# Fitting a minibinder to the helices of an ArsR regulator

How does a protein grip a surface built largely from small alanines and long, flexible, charged side chains? The former offer little to hold, and the latter are comfortable in water. That was the problem posed by a mostly helical site on an ArsR-family DNA-binding transcriptional regulator from Roseibium.

Target sequence: MDEDAAGESCAGEGHVCGASQAFEVQDKLAGLYRALGHPARLAILRSLSENPGACCGDIVGRLPLAQSTVSQHLQVLKDARLVTCEIRGRCCHYQVRKDILEKTIAASSAFLQAVLAGVEAQEQLSCCTDSTTNSCGKDADAPMETSID

Starting minibinder, 71 residues: SLEDVIKEMKKIKKRLKKKYKEEKEEDNRELYKMIIFGLEEYLKKMEKAGDVEKAIEASENMISRFKKVLR

Modelled complex:
Amino acid sequence: MDEDAAGESCAGEGHVCGASQAFEVQDKLAGLYRALGHPARLAILRSLSENPGACCGDIVGRLPLAQSTVSQHLQVLKDARLVTCEIRGRCCHYQVRKDILEKTIAASSAFLQAVLAGVEAQEQLSCCTDSTTNSCGKDADAPMETSID
Amino acid sequence: SLEDVIKEMKKIKKRLKKKYKEEKEEDNRELYKMIIFGLEEYLKKMEKAGDVEKAIEASENMISRFKKVLR
Repeated sequence: MDEDAAGESCAGEGHVCGASQAFEVQDKLAGLYRALGHPARLAILRSLSENPGACCGDIVGRLPLAQSTVSQHLQVLKDARLVTCEIRGRCCHYQVRKDILEKTIAASSAFLQAVLAGVEAQEQLSCCTDSTTNSCGKDADAPMETSID
Repeated sequence: SLEDVIKEMKKIKKRLKKKYKEEKEEDNRELYKMIIFGLEEYLKKMEKAGDVEKAIEASENMISRFKKVLR
């Protein structure tokens, strides 16, 4: 049944839908993380933040990377929409997309903060569900025992 | 207060949904969708927060970032 892939019924209610929407959202966010997940691409982004409108050759001159490597990483960043280029003369002038970066920060923060909040909620439940009083530190001292002594 | 930051985040969620519906560029639409989804998941967890002060601080930081997106 692919009719639910139309996807607009949940948006009409003002809510982002359940588990299938979660996979789509996480897949898109993972794509942004993959584009950022290389030290050369992080270095390129920092270089562009300091020298907006740089050509590939300008970037190569500032980084310990071969030109072909820089060109490949720029394409990955461009495919992820994290940078744009404007052709002027013989080279592309690359810029970081501020609007995409701002939204990426917001999306990543919202995701990671939700994960962190879930971790902290489980820590509260673990301490509270132990029937022995004040057992959070005590459980570290009981190496071989089950809950029944 | 925790109630105040929850109220503000729900208000921000409504503004983000409006931006999502108005946005014509697919990349920006997908980013709004990601932000809204993460905010909704965070709000579910926050209603049962054990450390209220930590939850308020994290929420205020997120609110600041969301306000930049909504400008």

Every structure and outcome here was predicted computationally, not measured. At each step, a script made substitutions in the working design, the best one so far. Substituted residues always belong to the binder.

## Along the second helix

Step 1 combined Glu30→Asp and Glu41→Met in the binder's second helix, where the glutamates grazed target Lys28 and Ala114, respectively. Taken together, they appeared to favor predicted binding, and both entered the working design.

Asp30 formed a salt bridge with target Lys28, while Met41 settled against target Phe111 and Ala114. Binder Phe37 also gained target Gln26 and Phe111, although salt bridges to target Arg97 and Glu24 disappeared. Methionine plausibly suited that nonpolar patch better than a carboxylate, but either substitution could have supplied the gain.

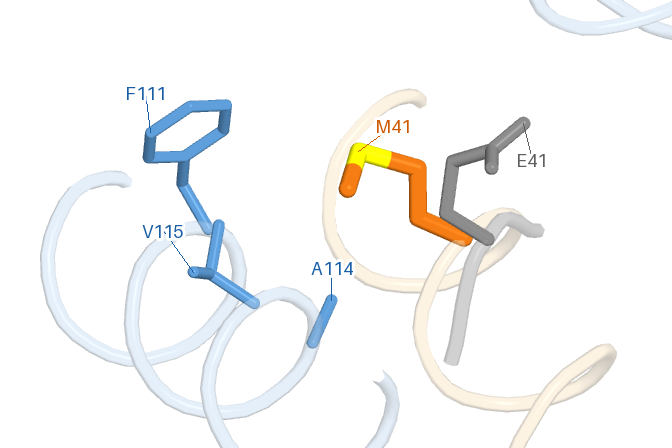
Glu41→Met beside target Phe111, Ala114 and Val115, with the old side chain gray, the new one orange and target residues blue. These views use one predicted model apiece and draw its polar contacts as dashes; a bond that most other predictions lack is treated as absent in the text.

Step 2 tried Phe37→Leu and Lys45→Ile. The ring touched target Ala22, Val25, Gln26 and Phe111, and the lysine lay across target Ala117 and Gly118. Relative to the working design, the pair was predicted to be highly detrimental and was dropped. The binder could no longer be placed reliably, perhaps because leucine could not span the ring's partners.

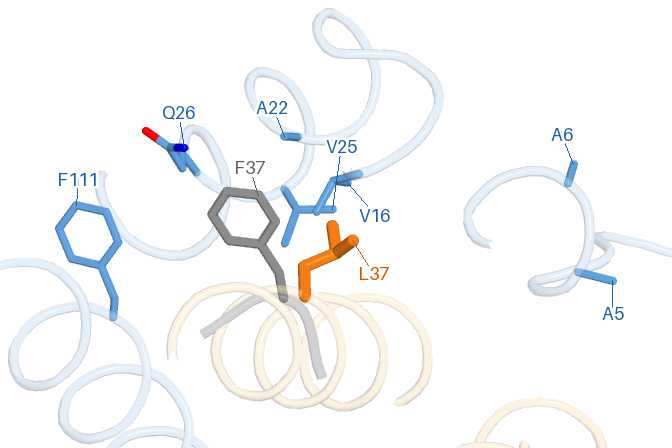
Phe37→Leu near target Ala22, Val25, Gln26 and Phe111.

Step 3 paired Lys33→Glu with Lys45→Ile. The first lysine rested on target Val25, the second on target Ala117 and Gly118. In the computational screen, the pair was predicted to weaken binding and was discarded. No dependable complex emerged. Suspicion fell on the recurring isoleucine, whose branched shape may fit poorly here, though it was never tested alone.

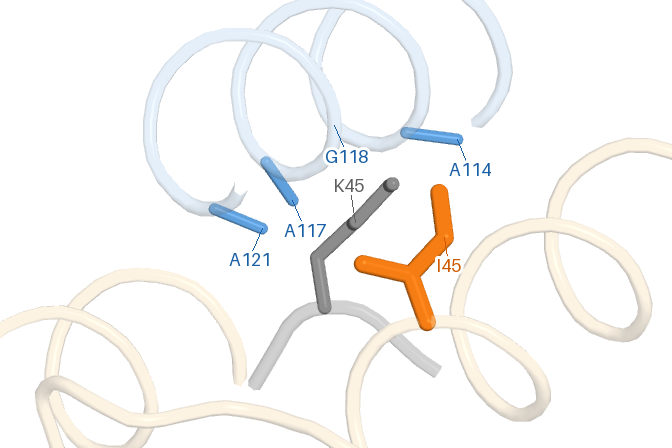
Lys45→Ile near target Ala114, Ala117, Gly118 and Ala121.

Step 4 made Tyr42→Leu and Lys48→Phe. The tyrosine covered target Gln113, Ala114 and Ala117, while the loop lysine had no lasting partner. The computed verdict was strongly unfavorable, and neither was kept. The binding geometry became uncertain, possibly because leucine covers small alanines less well than a broad ring.

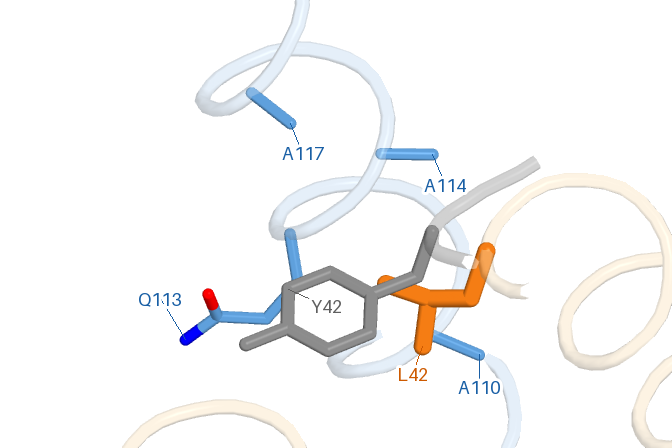
Tyr42→Leu beside target Gln113, Ala114 and Ala117.

## The ends of the second helix and the following loop

Step 5 introduced Ala49→Asn at a loop position with no consistent target contact. Taken on its own, it appeared to disfavor modelled binding, so alanine stayed. The variant had no reliable placement, and the contacts offered no explanation.

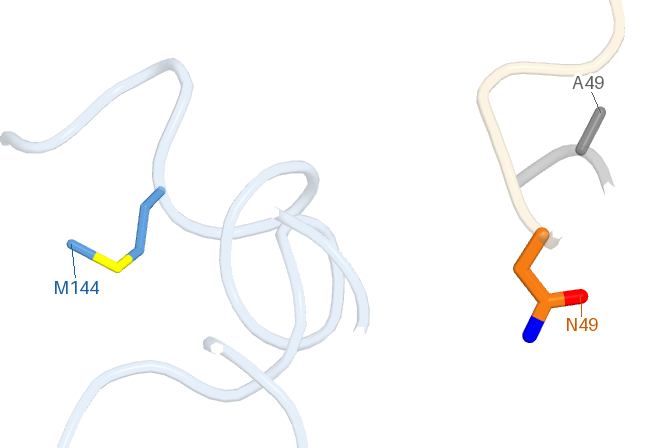
Ala49→Asn with target Met144.

Step 6 combined Glu40→Arg, at a position without a regular partner, and Lys45→Arg, facing target Ala117 and Gly118. The pair was predicted to be neutral for binding and was not adopted. Arg40 remained unengaged. Arg45 kept target Gly118 and hydrogen-bonded to the backbone of target Ala114, but binder Phe37 lost target Gln26, so gains and losses may have cancelled.

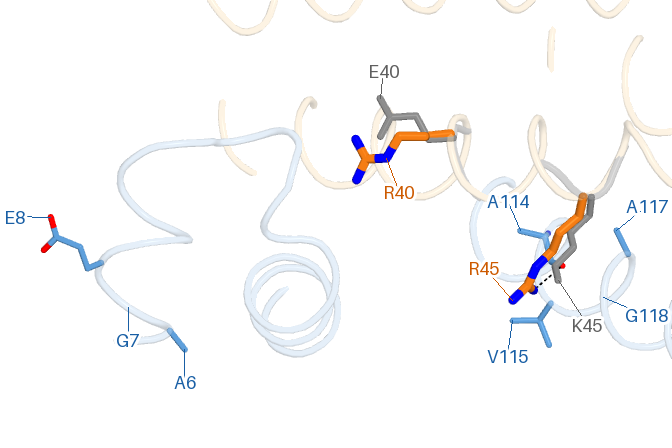
Lys45→Arg and Glu40→Arg with target residues including Ala114, Ala117 and Gly118.

Step 7 tried Asp27→Glu at the start of the helix, where aspartate leaned on target Arg81 and formed a salt bridge with it. This was predicted to leave binding essentially unchanged, and the working design stood. Glutamate made the same contacts, suggesting that extra reach added little.

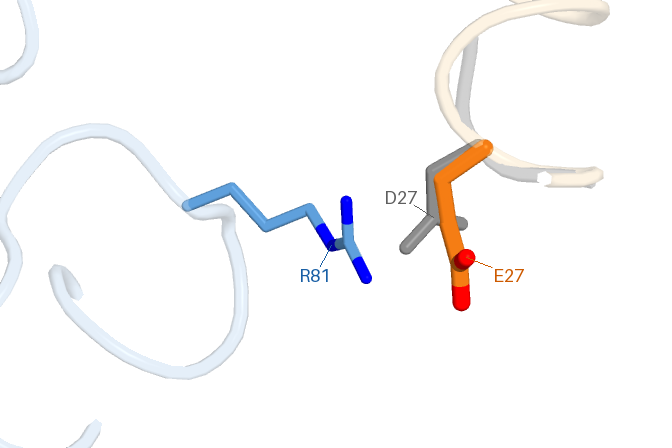
Asp27→Glu beside target Arg81.

Step 8 joined Leu31→Met with Phe37→Leu. Leu31 nestled against target Ile100 and Lys103, and Phe37 against target Ala22, Val25, Gln26 and Phe111. The prediction was unfavorable, and the pair was set aside. No trustworthy arrangement was found. Losing the ring was again a plausible cause, although the methionine may have contributed.

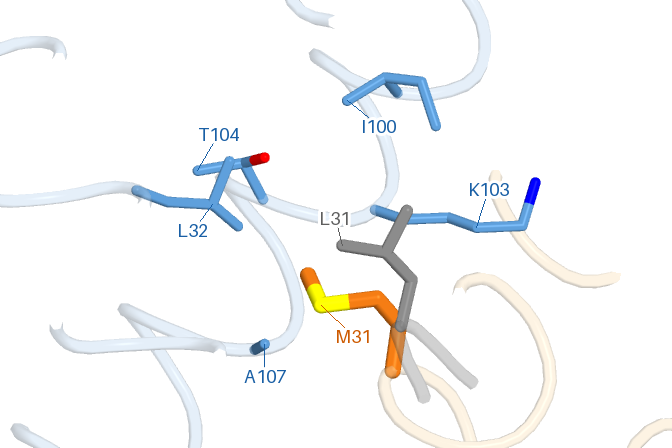
Leu31→Met among target Leu32, Ile100, Lys103 and Thr104.

Step 9 made Lys48→Asn in the loop, where lysine had no persistent contact. By itself, it appeared binding-neutral in the model and was not retained. Asparagine only brushed target Ala121, probably too lightly to matter.

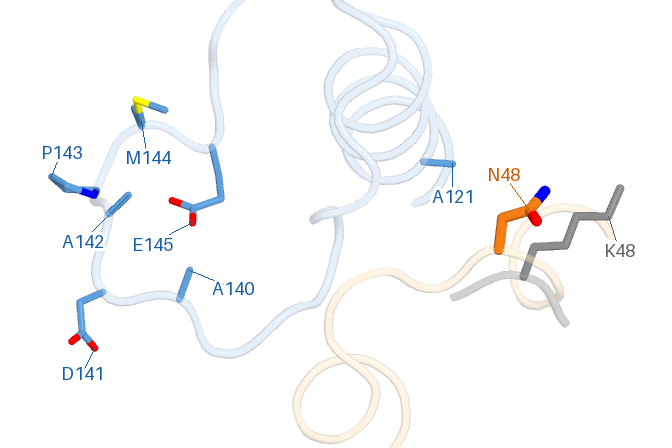
Lys48→Asn with target Ala121 and Ala140 through Glu145.

## The third helix and the face around target Lys28

Step 10 placed Ala58→Phe in the third helix, where alanine just reached target Gln113. Compared with the working design, it was expected to be very detrimental to binding and was rejected. The complex could not be modelled with confidence; there may have been no room for a ring.

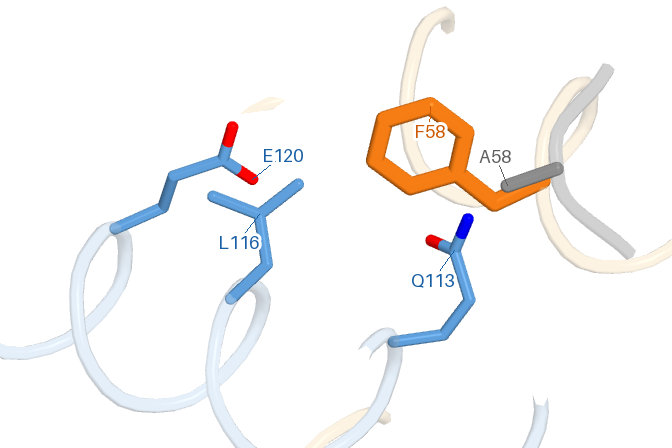
Ala58→Phe near target Gln113, Leu116 and Glu120.

Step 11 combined Lys33→Glu with Arg65→Lys. The lysine touched target Val25, while the third-helix arginine lay against target Ile105 and hydrogen-bonded to target Ser109. The pair was predicted to strengthen binding and was carried forward.

Glu33 kept its valine contact and added a salt bridge to target Lys28. Lys65 touched both of arginine's partners without the hydrogen bond, and binder Arg71 came near the like charge of target Lys98. A second acid beside Lys28 is an attractive explanation, though it was not isolated. The result also deepened the suspicion of Ile45 in step 3.

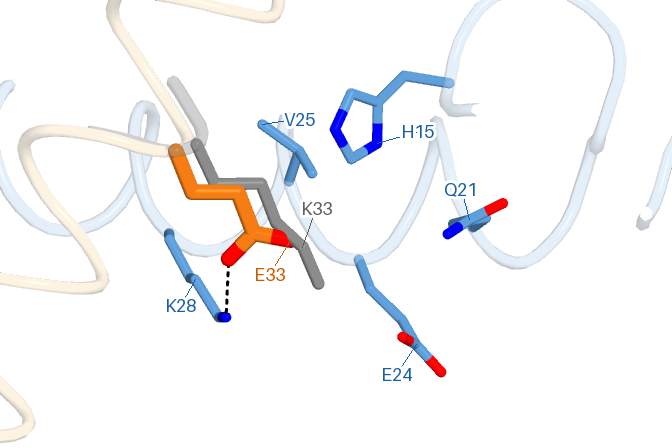
Lys33→Glu near target Glu24, Val25 and Lys28.

Step 12 tried Glu40→Asp, shortening a second-helix side chain that had no stable target contact. The computed call was neutral, and glutamate stayed. Aspartate found no partner either, consistent with a position outside the interface.

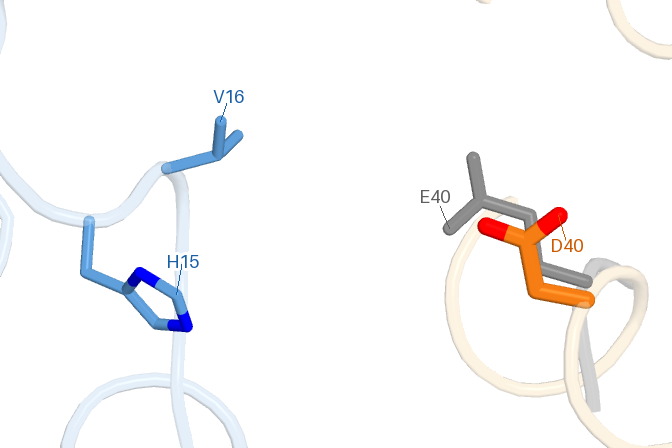
Glu40→Asp with target His15 and Val16.

Step 13 made Asp30→Ser and Leu31→Lys. The aspartate paired with target Lys28, and the leucine met target Ile100 and Lys103. Together, the substitutions appeared to strongly disfavor predicted binding and were dropped. No convincing bound structure emerged. Serine cannot form the salt bridge, and lysine would bring positive charge to a nonpolar contact beside another lysine, so either could have hurt.

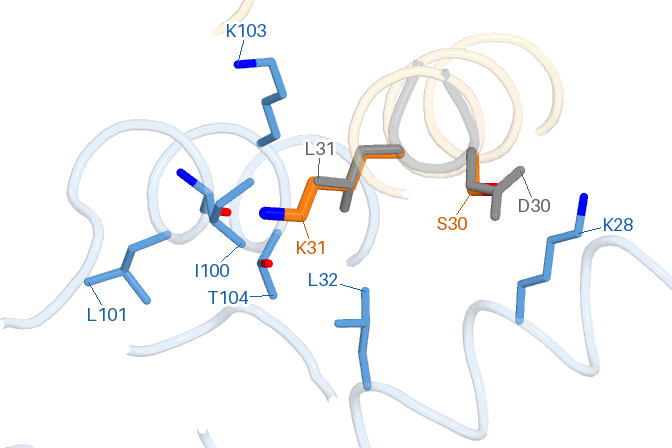
Leu31→Lys and Asp30→Ser, laid onto the earlier design's pose, near target Lys28, Ile100 and Lys103.

## The rims of the interface

Step 14 introduced Lys45→His over target Ala117 and Gly118. It was predicted to be beneficial for binding and joined the working design. Histidine kept both contacts, while binder Arg71 lost both its proximity to target Lys98 and its salt bridge with target Glu102. A compact, flat ring may suit the shallow alanine and glycine surface, although the contacts alone did not explain the gain.

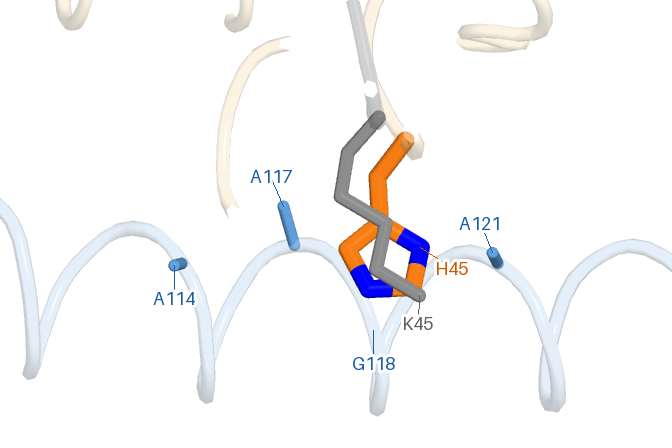
Lys45→His beside target Ala114, Ala117, Gly118 and Ala121.

Step 15 paired Asp27→Val with Ala49→Val. The aspartate held its salt bridge to target Arg81, and the alanine by now skimmed target Gln124. The pair was predicted to strengthen binding greatly, and both were kept.

Val27 lay against target Arg81 and Ile100, whereas Val49 had no lasting contact. Binder Glu25 regained its salt bridge with target Arg97, and binder Asn28 met target Lys103 with a hydrogen bond. These changes suggest that nonpolar packing at position 27 outweighed the lost charge pair, but a contribution from Val49 cannot be excluded.

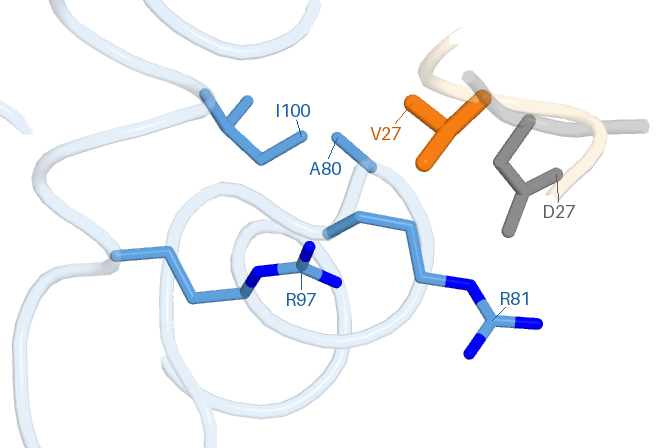
Asp27→Val among target Ala80, Arg81, Arg97 and Ile100.

Step 16 tried Lys17→Ile in the first helix and Asp51→Ala in a loop. Neither original residue consistently touched the target. The modelled effect was strongly unfavorable, and both were discarded. The replacements stayed unengaged too, and binder Val49 gained target Ala121, so contacts did not explain the loss. Removing the charges may have disturbed the binder's own fold.

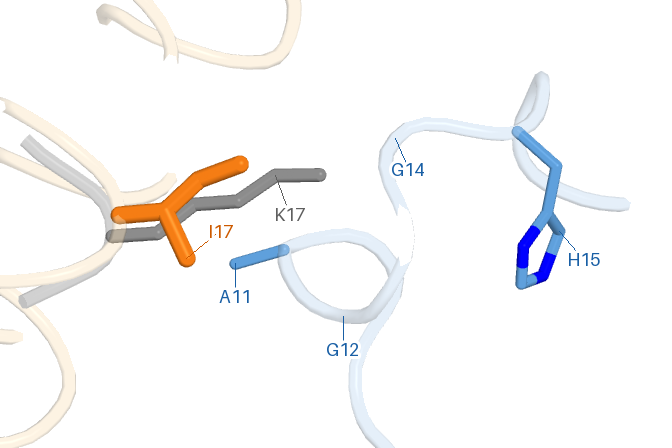
Lys17→Ile with target Ala11, Gly12, Gly14 and His15.

## Around target Lys103 and the binder's aromatic rings

Step 17 combined Asn28→Glu and Tyr42→Ile. The asparagine hydrogen-bonded to target Lys103, and the tyrosine covered target Gln113, Ala114 and Ala117. As a pair, they appeared to sharply disfavor computed binding and were rejected.

Glu28 touched target Ile100 and formed salt bridges with target Arg97 and Lys103, but sat near the negative target Asp99. Ile42 reached target Ala110 and Ala114, giving up Gln113 and Ala117. In the third helix, Met62 gained target Ser109 and Ala110 while Phe66 lost target Ala106. Repulsion, the missing ring or both may have outweighed the new bridges.

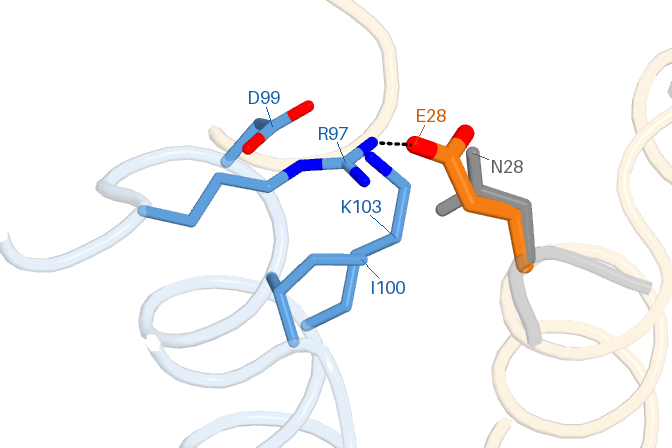
Asn28→Glu among target Arg97, Asp99, Ile100 and Lys103.

Step 18 made Tyr32→Ile and Phe37→Gln. The tyrosine rested on target Lys103, and the phenylalanine spanned target Ala22, Val25, Gln26 and Phe111. The pair was predicted to be detrimental and was not kept. Ile32 preserved the lysine contact, but Gln37 held only target Val25. Binder Met34 gained target Ala107, while binder Glu33 lost its bridge to target Lys28. As with leucine earlier, reduced coverage at position 37 was the likelier cause.

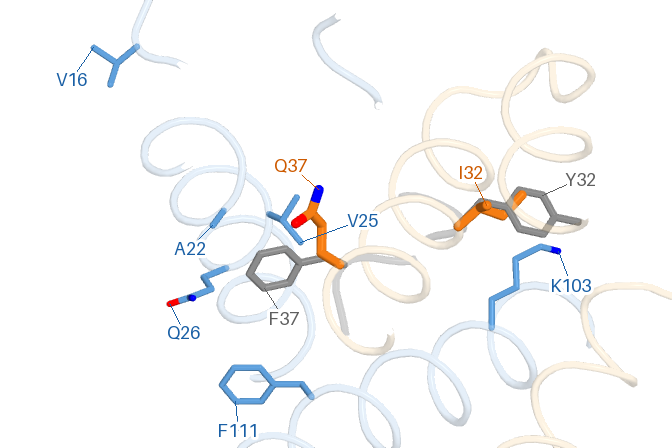
Phe37→Gln and Tyr32→Ile with target Ala22, Val25, Gln26, Lys103 and Phe111.

## What this surface wants

The best design overall came from step 15. It carried Asp27→Val, Glu30→Asp, Lys33→Glu, Glu41→Met, Lys45→His, Ala49→Val and Arg65→Lys. Its interface was confidently modelled, and its predicted binding was far better than the starting design's.

Final sequence: SLEDVIKEMKKIKKRLKKKYKEEKEEVNRDLYEMIIFGLEMYLKHMEKVGDVEKAIEASENMISKFKKVLR

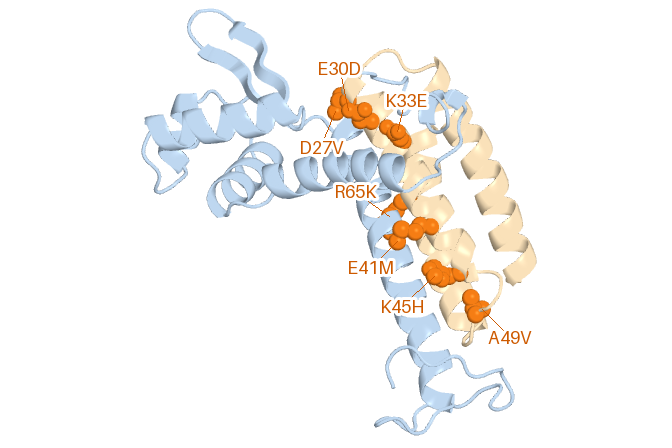
The final complex, with the target pale blue, the binder pale orange and side chains that differ from the start as orange spheres.

The predictions favored a largely nonpolar stripe along the binder's second helix. Val27 and Leu31 met target Ile100, Met34 met target Val25 and Leu29, and Ile35 covered target Ala106 and Ala107. Phe37 and Met41 shared target Phe111, while the rings of Tyr42 and His45 covered the small residues around target Ala117. From the third helix, Phe66 added a ring over target Ala106 and Ala110.

Around that stripe, the favored design placed complementary polar groups: Asp30 and Glu33 at target Lys28, Glu25 at target Arg97, and neutral Asn28 at target Lys103. A salt bridge was no guarantee of improvement, as the variants at positions 27 and 28 showed.

The predictions argued against phenylalanine at binder position 58 and asparagine at 49. With less certainty, because the substitutions came in pairs, they also discouraged removing the rings at 37 and 42, placing isoleucine at 45 or lysine at 31, and stripping the charges from 17, 30 and 51.